# Nanobody design against a Planomonospora sphaerica heavy metal transport/detoxification protein

Target sequence: MRRRKHITTTTVYTFAGMTCRGCARTATAALDMLGTVREVTVDLPTGQATVVSDGPLPANQVADAVRRAGYELTTLRS

Starting nanobody, numbered sequentially along the chain: QVQLVESGGGSVQAGGSLRLSCAASGVTGSIFNIGWFRQAPGKQREFVAAIDSFIGPLYYADSVKGRFTITRDNAKNTMYLQMDSLKPEDTAVYYCNARIEESGYTTYKYWGQGTQVTVSS

Backbone model:
């Protein structure tokens, strides 16, 4: 692993219904179930989370995790 | 400097119980969540459970639901994982982790060194 560069991926997700700090906490905790999420920056006015991860996040796993928190993603297909 | 220290690992017969502890120190920001992952030899690290400091228990992996309970002791600033009805498949190194807000709305993940849990048939 050290021989190859650590590849980080930055992805912006839009969470329909993420409008408060409590919502940000549960949405972030849902993403954390994937195990490779390093940094999360939340912008509540837009409902967006900028996520830095160890490599690409599997789209279906992100969607499933976010639904467990009660949200739907709008950026997985764009 | 944030440090997470796990304890309580060990060896136990199938059907037995263990309680893992995670003590956090050096925390100056807001804690978003604390949780557990585990990694068996030759396998990918997998999620076990998470607890929010304000909301309480949030998520459990399907494989541990009904057997594991995550709790927090506010008086000791320590998080616990009670593991009951242990199976050989639960054998792994268990890692404590915490997500902590450091600036603005940006949060960062921190990890402990791990504690070994071994469940014998």
């Amino acid at each position: 692993m050290r021989r190859r560069k650590h590849i980080t991926t930055t992805t912006v997700y839009t969470f329909a219904g993420m409008t408060c700090r409590g919502c940000a906490r549960t949405a972030t905790a849902a993403l954390d179930m994937l195990g490779t999420v390093r940094e999360v920056t939340v912008d509540l006015p837009t409902g967006q989370a900028t996520v830095v991860s160890d490599g690409p996040l599997p789209a279906n796993q992100v969607a499933d995790a976010v639904r467990r928190a009660g949200y739907e993603l709008t950026t997985l297909r764009s | 400097q944030v440090q997470l220290v796990e304890s309580g690992g060990g060896s136990v017969q199938a059907g037995g119980s263990l309680r893992l502890s995670c003590a956090a120190s050096g925390v100056t920001g807001s804690i978003f969540n604390i949780g557990w992952f585990r990694q068996a030899p030759g396998k990918q690290r997998e999620f076990v459970a998470a607890i929010d400091s304000f909301i309480g228990p949030l998520y459990y992996a399907d494989s541990v639901k009904g057997r594991f309970t995550i709790t927090r002791d506010n008086a000791k600033n320590t998080m616990y994982l009670q593991m009951d009805s242990l199976k050989p498949e639960d054998t792994a190194v268990y890692y404590c982790n915490a997500r902590i807000e450091e600036s603005g709305y940006t949060t960062y993940k921190y990890w402990g060194q791990g504690t070994q849990v071994t469940v014998s048939s």

All structures and effects of sequence changes described here were computed, not measured.

## D52->L/K109->L

Summary for D52->L/K109->L: a large setback in predicted binding. In the starting nanobody, D52 in CDR2 formed a salt bridge with target R25. K109 in CDR3 formed one with target D32 and made a backbone hydrogen bond with target R38. The mutant could not be placed reliably on the target. Leucine cannot replace either charge, a plausible cause, though the two swaps were not separated.

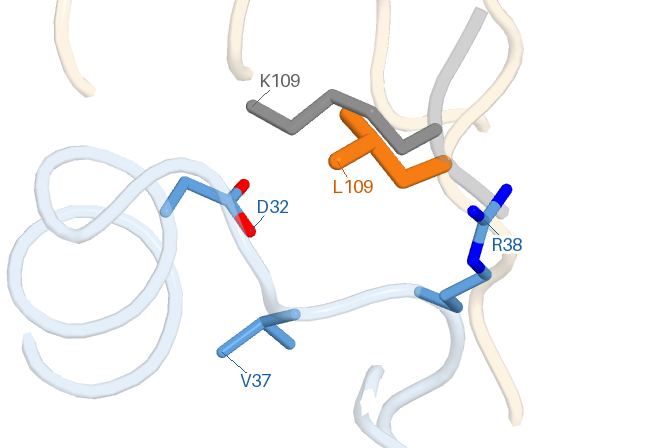
K109->L near target D32, V37 and R38, with the old side chain gray, the new one orange and target residues blue. Only one of the repeated predictions is pictured each time, with dashes for its possible hydrogen bonds; the text follows the consensus of the predictions, so the two can differ.

## T106->L/Y108->T

As a result of T106->L/Y108->T, predicted affinity decreased. Both positions lay in the stretch of CDR3 that ran alongside a target strand. L106 packed against target E39 but gave up threonine's hydrogen bond to target T41, while T108 lost tyrosine's contact with E39. Backbone hydrogen bonds from binder Y105 to target V42 and binder K109 to target R38 also disappeared, suggesting that the strand pairing had loosened.

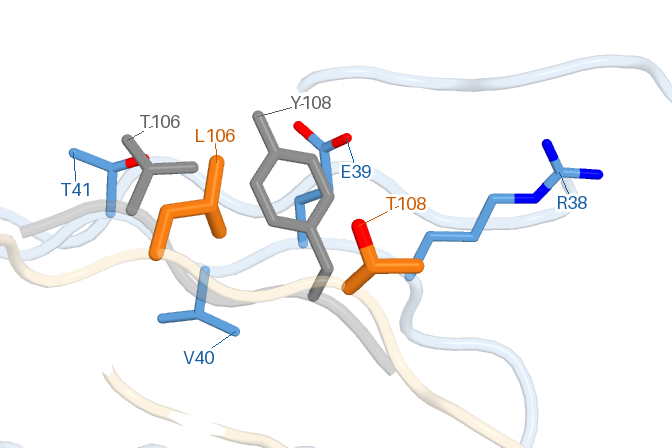
T106->L/Y108->T beside target R38, E39, V40 and T41.

## G104->E/Y105->G

Quick pass on G104->E/Y105->G: it seemed to help predicted binding, and this mutant became the incumbent. In CDR3, G105 gave up tyrosine's packing against target R21 but kept the backbone hydrogen bond with target V42. Position 104 had no consistent contact before or after. The contacts did not explain the gain, although extra negative charge may have suited the nearby arginine.

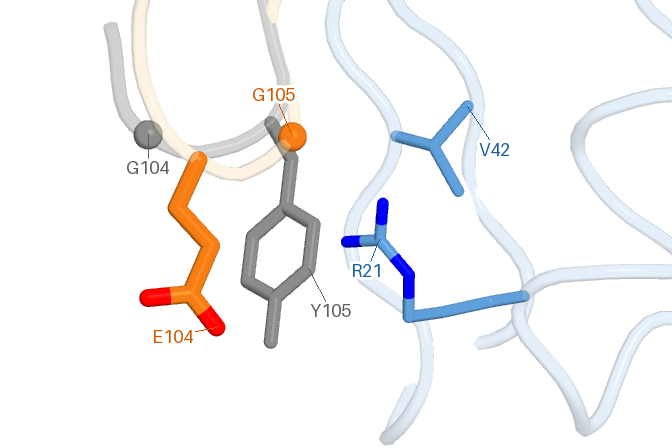
G104->E/Y105->G with target R21 and V42.

## F32->L/Y59->W

Flag on F32->L/Y59->W: a possible no-op for predicted affinity, so neither swap was kept. In CDR2, W59 retained tyrosine's packing against target A29, A30 and M33 and also reached target A69. In CDR1, L32 still touched target R25 but lost the backbone hydrogen bond to it and the contact with target T28. Binder I31 and N33 also lost contacts, so gains and losses may have cancelled.

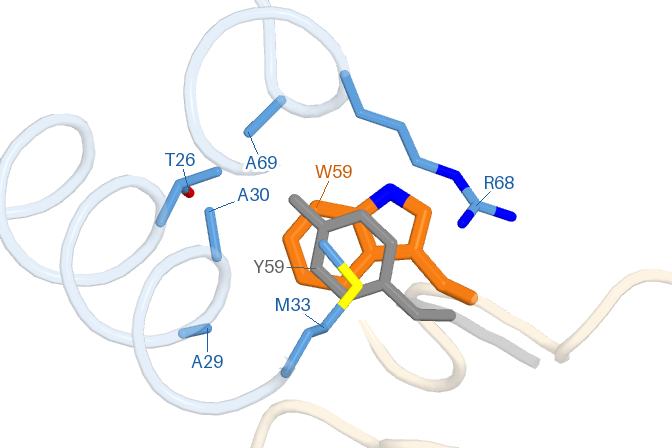
Y59->W among target T26, A29, A30, M33, R68 and A69.

## S53->D/F54->P

Summary for S53->D/F54->P: a predicted setback. Both CDR2 residues had only grazed target R25. D53 did no more despite its complementary charge, and P54 lost contact. Binder I31 lost its hydrogen bond to R25, and binder N33 and Y59 stopped packing against target A29 and A30, respectively. Proline restricts the backbone, so a reshaped loop may have disturbed its neighbors.

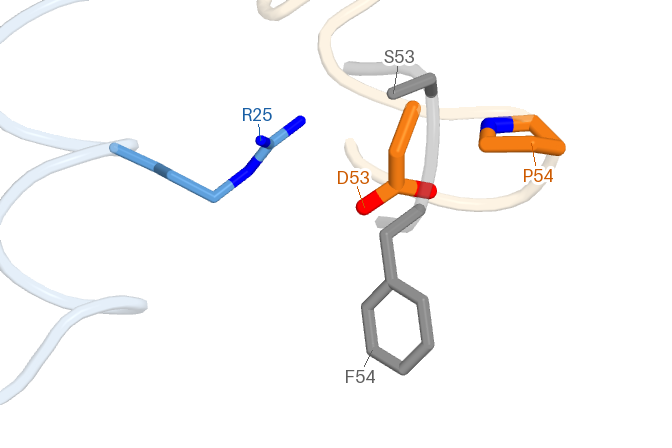
S53->D/F54->P near target R25.

## Y59->W/T107->S

As a result of Y59->W/T107->S, predicted affinity increased, and both swaps entered the incumbent. W59 covered target A29, A30 and M33 and extended to target T26 and A69; a broad indole ring plausibly suited this largely nonpolar helical surface. In CDR3, S107 kept the backbone pairing with target V40 but lost threonine's additional hydrogen bond to it. Binder I31 lost its bond to target R25, and binder F32 left target T28. Since Y59->W had been neutral alongside F32->L, the gain could not be assigned to tryptophan alone.

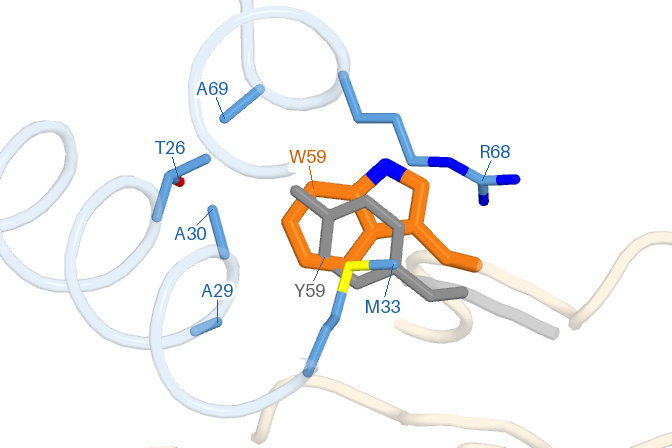
Y59->W with target T26, A29, A30, M33, R68 and A69.

## I55->S/R99->H

Quick pass on I55->S/R99->H: it seemed to hurt predicted binding badly, leaving no dependable pose. I55 in CDR2 had merely brushed target T26. R99 in CDR3 had packed against target T28 and D32, formed a salt bridge with D32, and hydrogen-bonded to the backbone of target V37 and R38. Histidine is shorter and mostly uncharged, making the loss of this link between helix and strand the likelier cause.

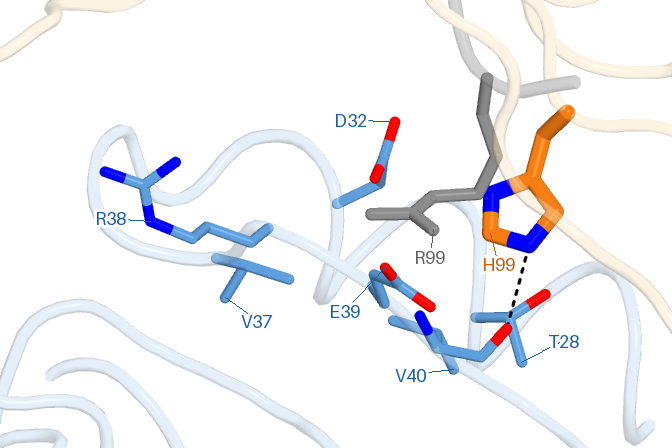
R99->H near target T28, D32 and V37 through V40.

## R99->T/T106->F

Flag on R99->T/T106->F: a large predicted affinity loss, with no credible complex. Threonine lacked the reach and charge that had let R99 engage target D32 and the backbone beyond it. Phenylalanine lacked the hydroxyl of T106, which had hydrogen-bonded to target T41 while packing against target E39. The earlier L106 mutant had still docked, which cast more suspicion on position 99.

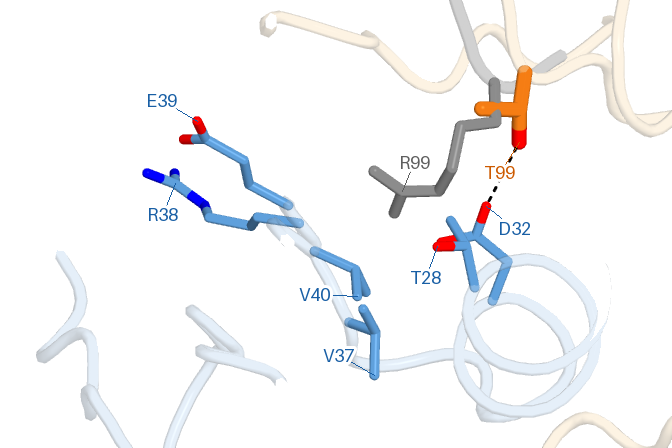
R99->T near target T28, D32 and V37 through V40.

## G105->Q/S107->D

Summary for G105->Q/S107->D: a severe predicted setback, with the pose left uncertain. Binder G105 and S107 had paired through their backbones with target V42 and V40. Position 105 had accommodated tyrosine at the start, so bulk there was an unconvincing explanation. Aspartate at 107 may instead have put a poorly solvated charge against the target strand.

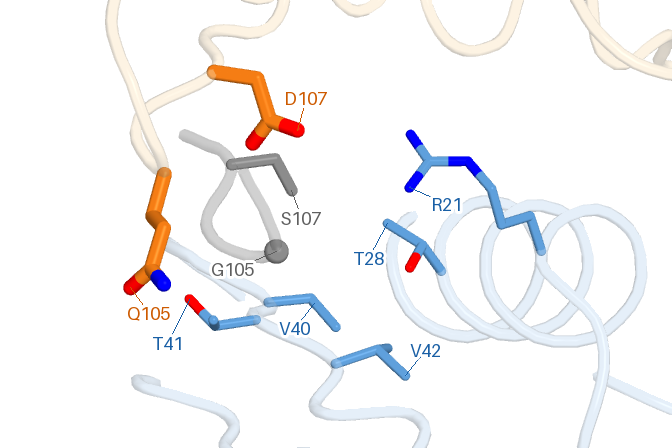
G105->Q/S107->D with target R21, T28, V40, T41 and V42.

## I34->M/T106->R

As a result of I34->M/T106->R, predicted affinity held, and the incumbent stayed. Position 34 in CDR1 made no lasting target contact with either side chain. R106 exchanged threonine's packing on target E39 and hydrogen bond to target T41 for a salt bridge with E39. One polar interaction apparently compensated for the other.

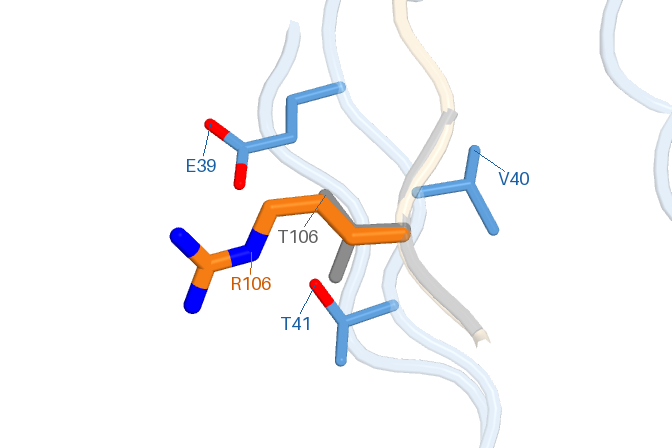
T106->R beside target E39, V40 and T41.

## F54->G/W59->Y

Quick pass on F54->G/W59->Y: it seemed to weaken predicted binding. F54, which packed against target R25 in the incumbent, gave way to a glycine without steady contact. Y59 retained only target M33 from tryptophan's broad footprint. Binder F32 regained target T28, and binder E101 and E104 gained salt bridges with target R25 and R21, respectively, but these apparently did not make up for the lost CDR2 packing.

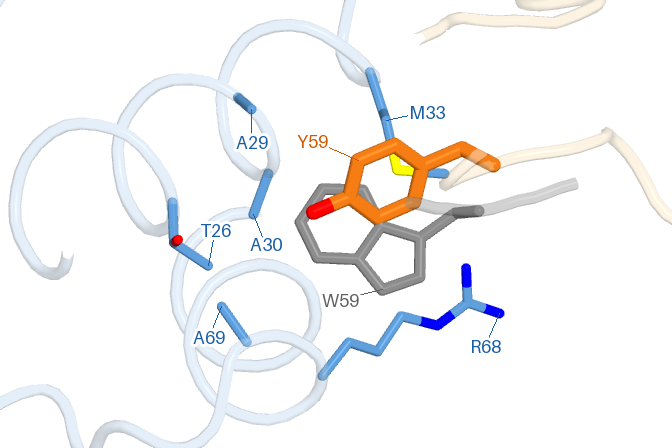
W59->Y among target T26, A29, A30, M33, R68 and A69.

## W59->D/T106->S

Flag on W59->D/T106->S: a steep drop in predicted affinity. S106 preserved the hydrogen bond to target T41, though not the packing on target E39. D59 only skimmed target M33, and a small, charged side chain was probably a poor match for the surface tryptophan had covered. New salt bridges from binder E101 and E104 to target R25 and R21, and a hydrogen bond from binder Y108 to E39, did not rescue the mutant.

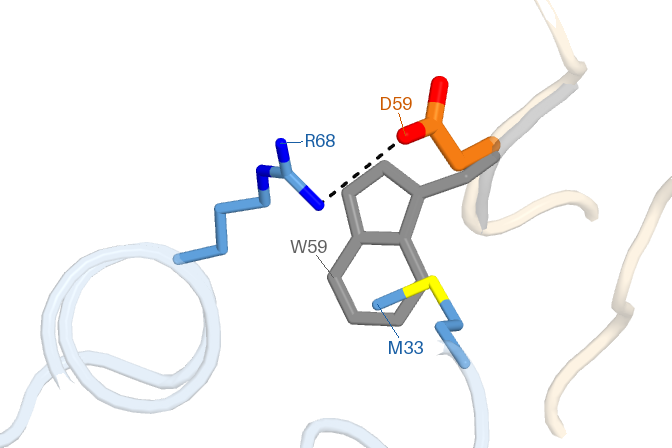
W59->D near target M33 and R68, with the old binder laid onto the new pose.

## D52->W/R99->E

Summary for D52->W/R99->E: a major predicted setback, with no trustworthy placement on the target. D52 had only lightly touched target R25 in this incumbent, whereas R99 had retained its full network. Glutamate put a negative charge where arginine had paired with target D32 and could not donate hydrogen bonds to the target backbone. That reversal was the likelier cause, though added bulk at 52 may have contributed.

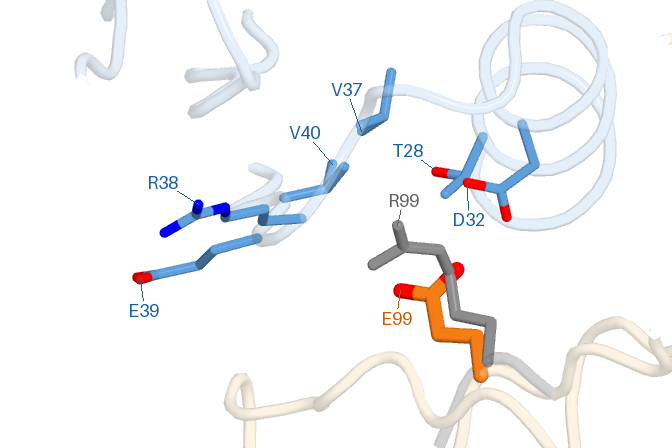
R99->E near target T28, D32 and V37 through V40, with the mutant laid onto the earlier design's pose.

## W59->F/R99->H

As a result of W59->F/R99->H, predicted affinity fell sharply, and no convincing pose emerged. Phenylalanine offered the target's A29, A30 and M33 a smaller ring, while histidine again removed arginine's salt bridge with target D32. Every R99 replacement had lost the pose regardless of its partner swap, so this mutant said little about F59 itself.

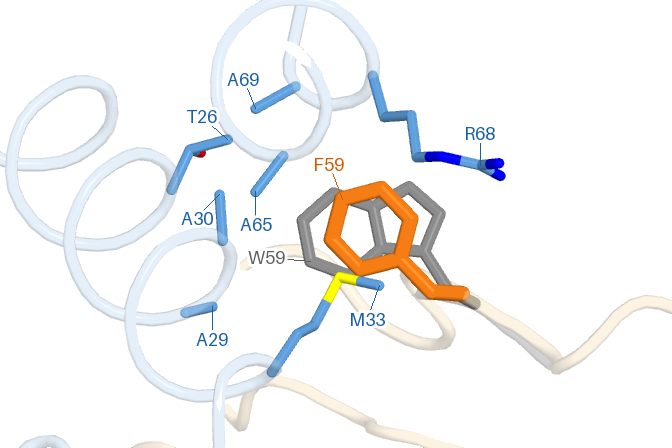
W59->F among target T26, A29, A30, M33, A65, R68 and A69.

## G105->R/S107->D

Quick pass on G105->R/S107->D: it seemed to damage predicted binding severely. The swaps again altered the CDR3 residues paired with target V42 and V40, and the complex could not be modelled with confidence. Aspartate at 107 was common to this mutant and the Q105 one, strengthening the case against it, although R105 might also have been repelled by target R21.

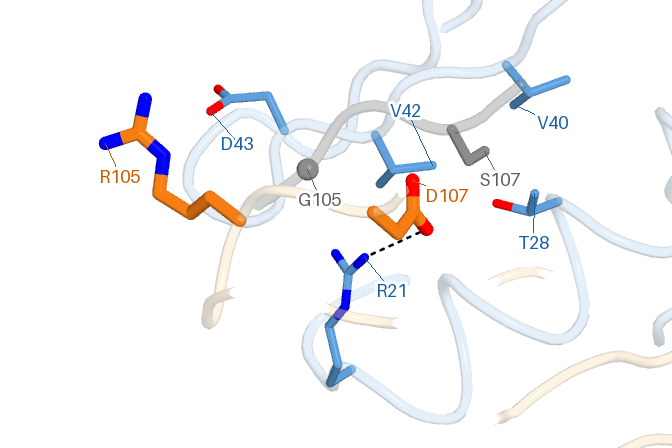
G105->R/S107->D with target R21, T28, V40, V42 and D43.

## F32->L/I55->V

Flag on F32->L/I55->V: a predicted affinity gain, making this mutant the incumbent. L32 packed against target R25 just as phenylalanine had, and position 55 went from grazing target T26 to grazing R25. These small contact changes did not explain the gain. Unlike in the earlier L32 mutant, however, F32 no longer had a target T28 contact or a backbone hydrogen bond to lose.

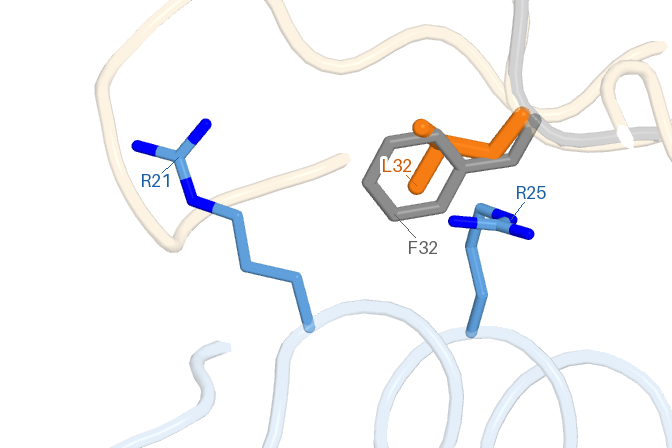
F32->L near target R21 and R25.

## D52->W/W59->I

Summary for D52->W/W59->I: a setback in predicted binding. D52, now packed against target R25 and salt-bridged to it, became a tryptophan lying across target T26, A29, A30 and M33. I59 kept only M33, and binder F54 left R25. Binder N33 gained packing on A29 and binder E101 a salt bridge with R25. W52 thus took over much of the patch W59 had covered, but apparently could not replace W59 and D52 together.

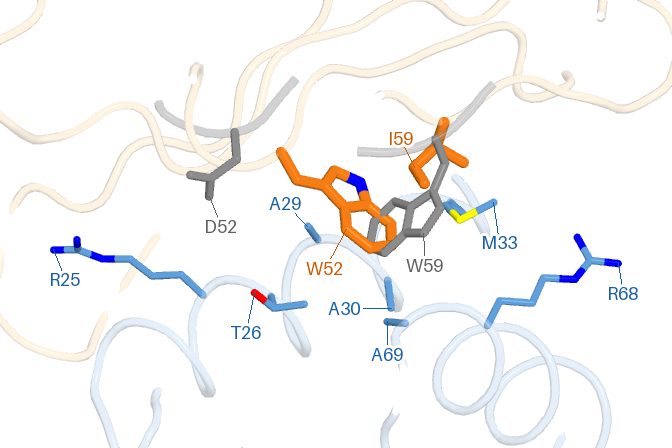
D52->W/W59->I with target R25, T26, A29, A30, M33, R68 and A69.

## L32->F/S107->G

As a result of L32->F/S107->G, predicted affinity dropped heavily, with no reliable pose. L32 had packed against target R25, and S107 had paired with the backbone of target V40. Phenylalanine at 32 had been tolerated in earlier incumbents, which pointed toward G107. Glycine can make the same backbone bonds, but its flexibility may have destabilized the paired strand.

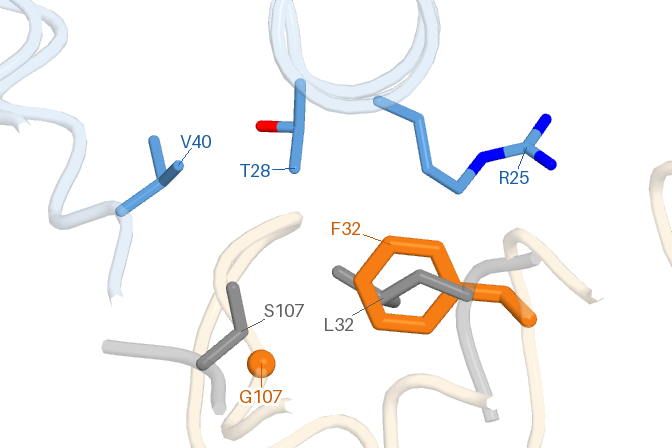
L32->F/S107->G with target R25, T28 and V40.

## The resulting design

The best design carried F32->L/I55->V/Y59->W/G104->E/Y105->G/T107->S. Its predicted binding was far better than the starting nanobody's, and its interface was modelled with confidence.

Final sequence: QVQLVESGGGSVQAGGSLRLSCAASGVTGSILNIGWFRQAPGKQREFVAAIDSFVGPLWYADSVKGRFTITRDNAKNTMYLQMDSLKPEDTAVYYCNARIEESEGTSYKYWGQGTQVTVSS

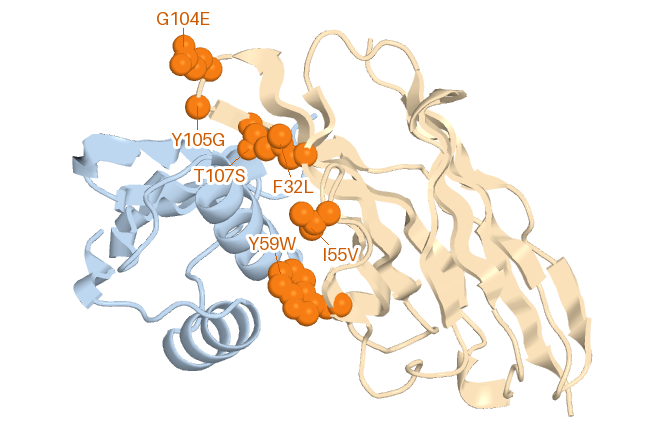
The final complex, with the target pale blue, the binder pale orange and side chains that differ from the start shown as orange spheres.

## What the predictions favored

The predictions most consistently favored arginine at binder position 99, long and positive enough to pair with target D32 and reach the backbone of target V37 and R38. Binder N33 and K109 also engaged D32.

They favored an intact CDR3 strand, with binder 105, 107 and 109 pairing with target V42, V40 and R38. Serine or threonine suited 107, and 105 needed no side chain. Binder Y108 packed on target E39, while 106 accepted threonine or arginine for a polar contact with target T41 or E39.

On the helical face, they favored a large aromatic at binder 59, preferably tryptophan, over target A29, A30, M33 and A69, with framework F37 and F47 also covering M33. Target R25 was met by acidic D52 and nonpolar L32 and F54 from the binder, and target R21 by binder E104 in the final model.

The swaps to avoid were any that removed R99, aspartate or glycine at 107, small or charged residues at 59, and the loss of D52, F54, Y108 or K109. Because all swaps came in pairs, these remained inferences, firmest where a pattern recurred with different partners.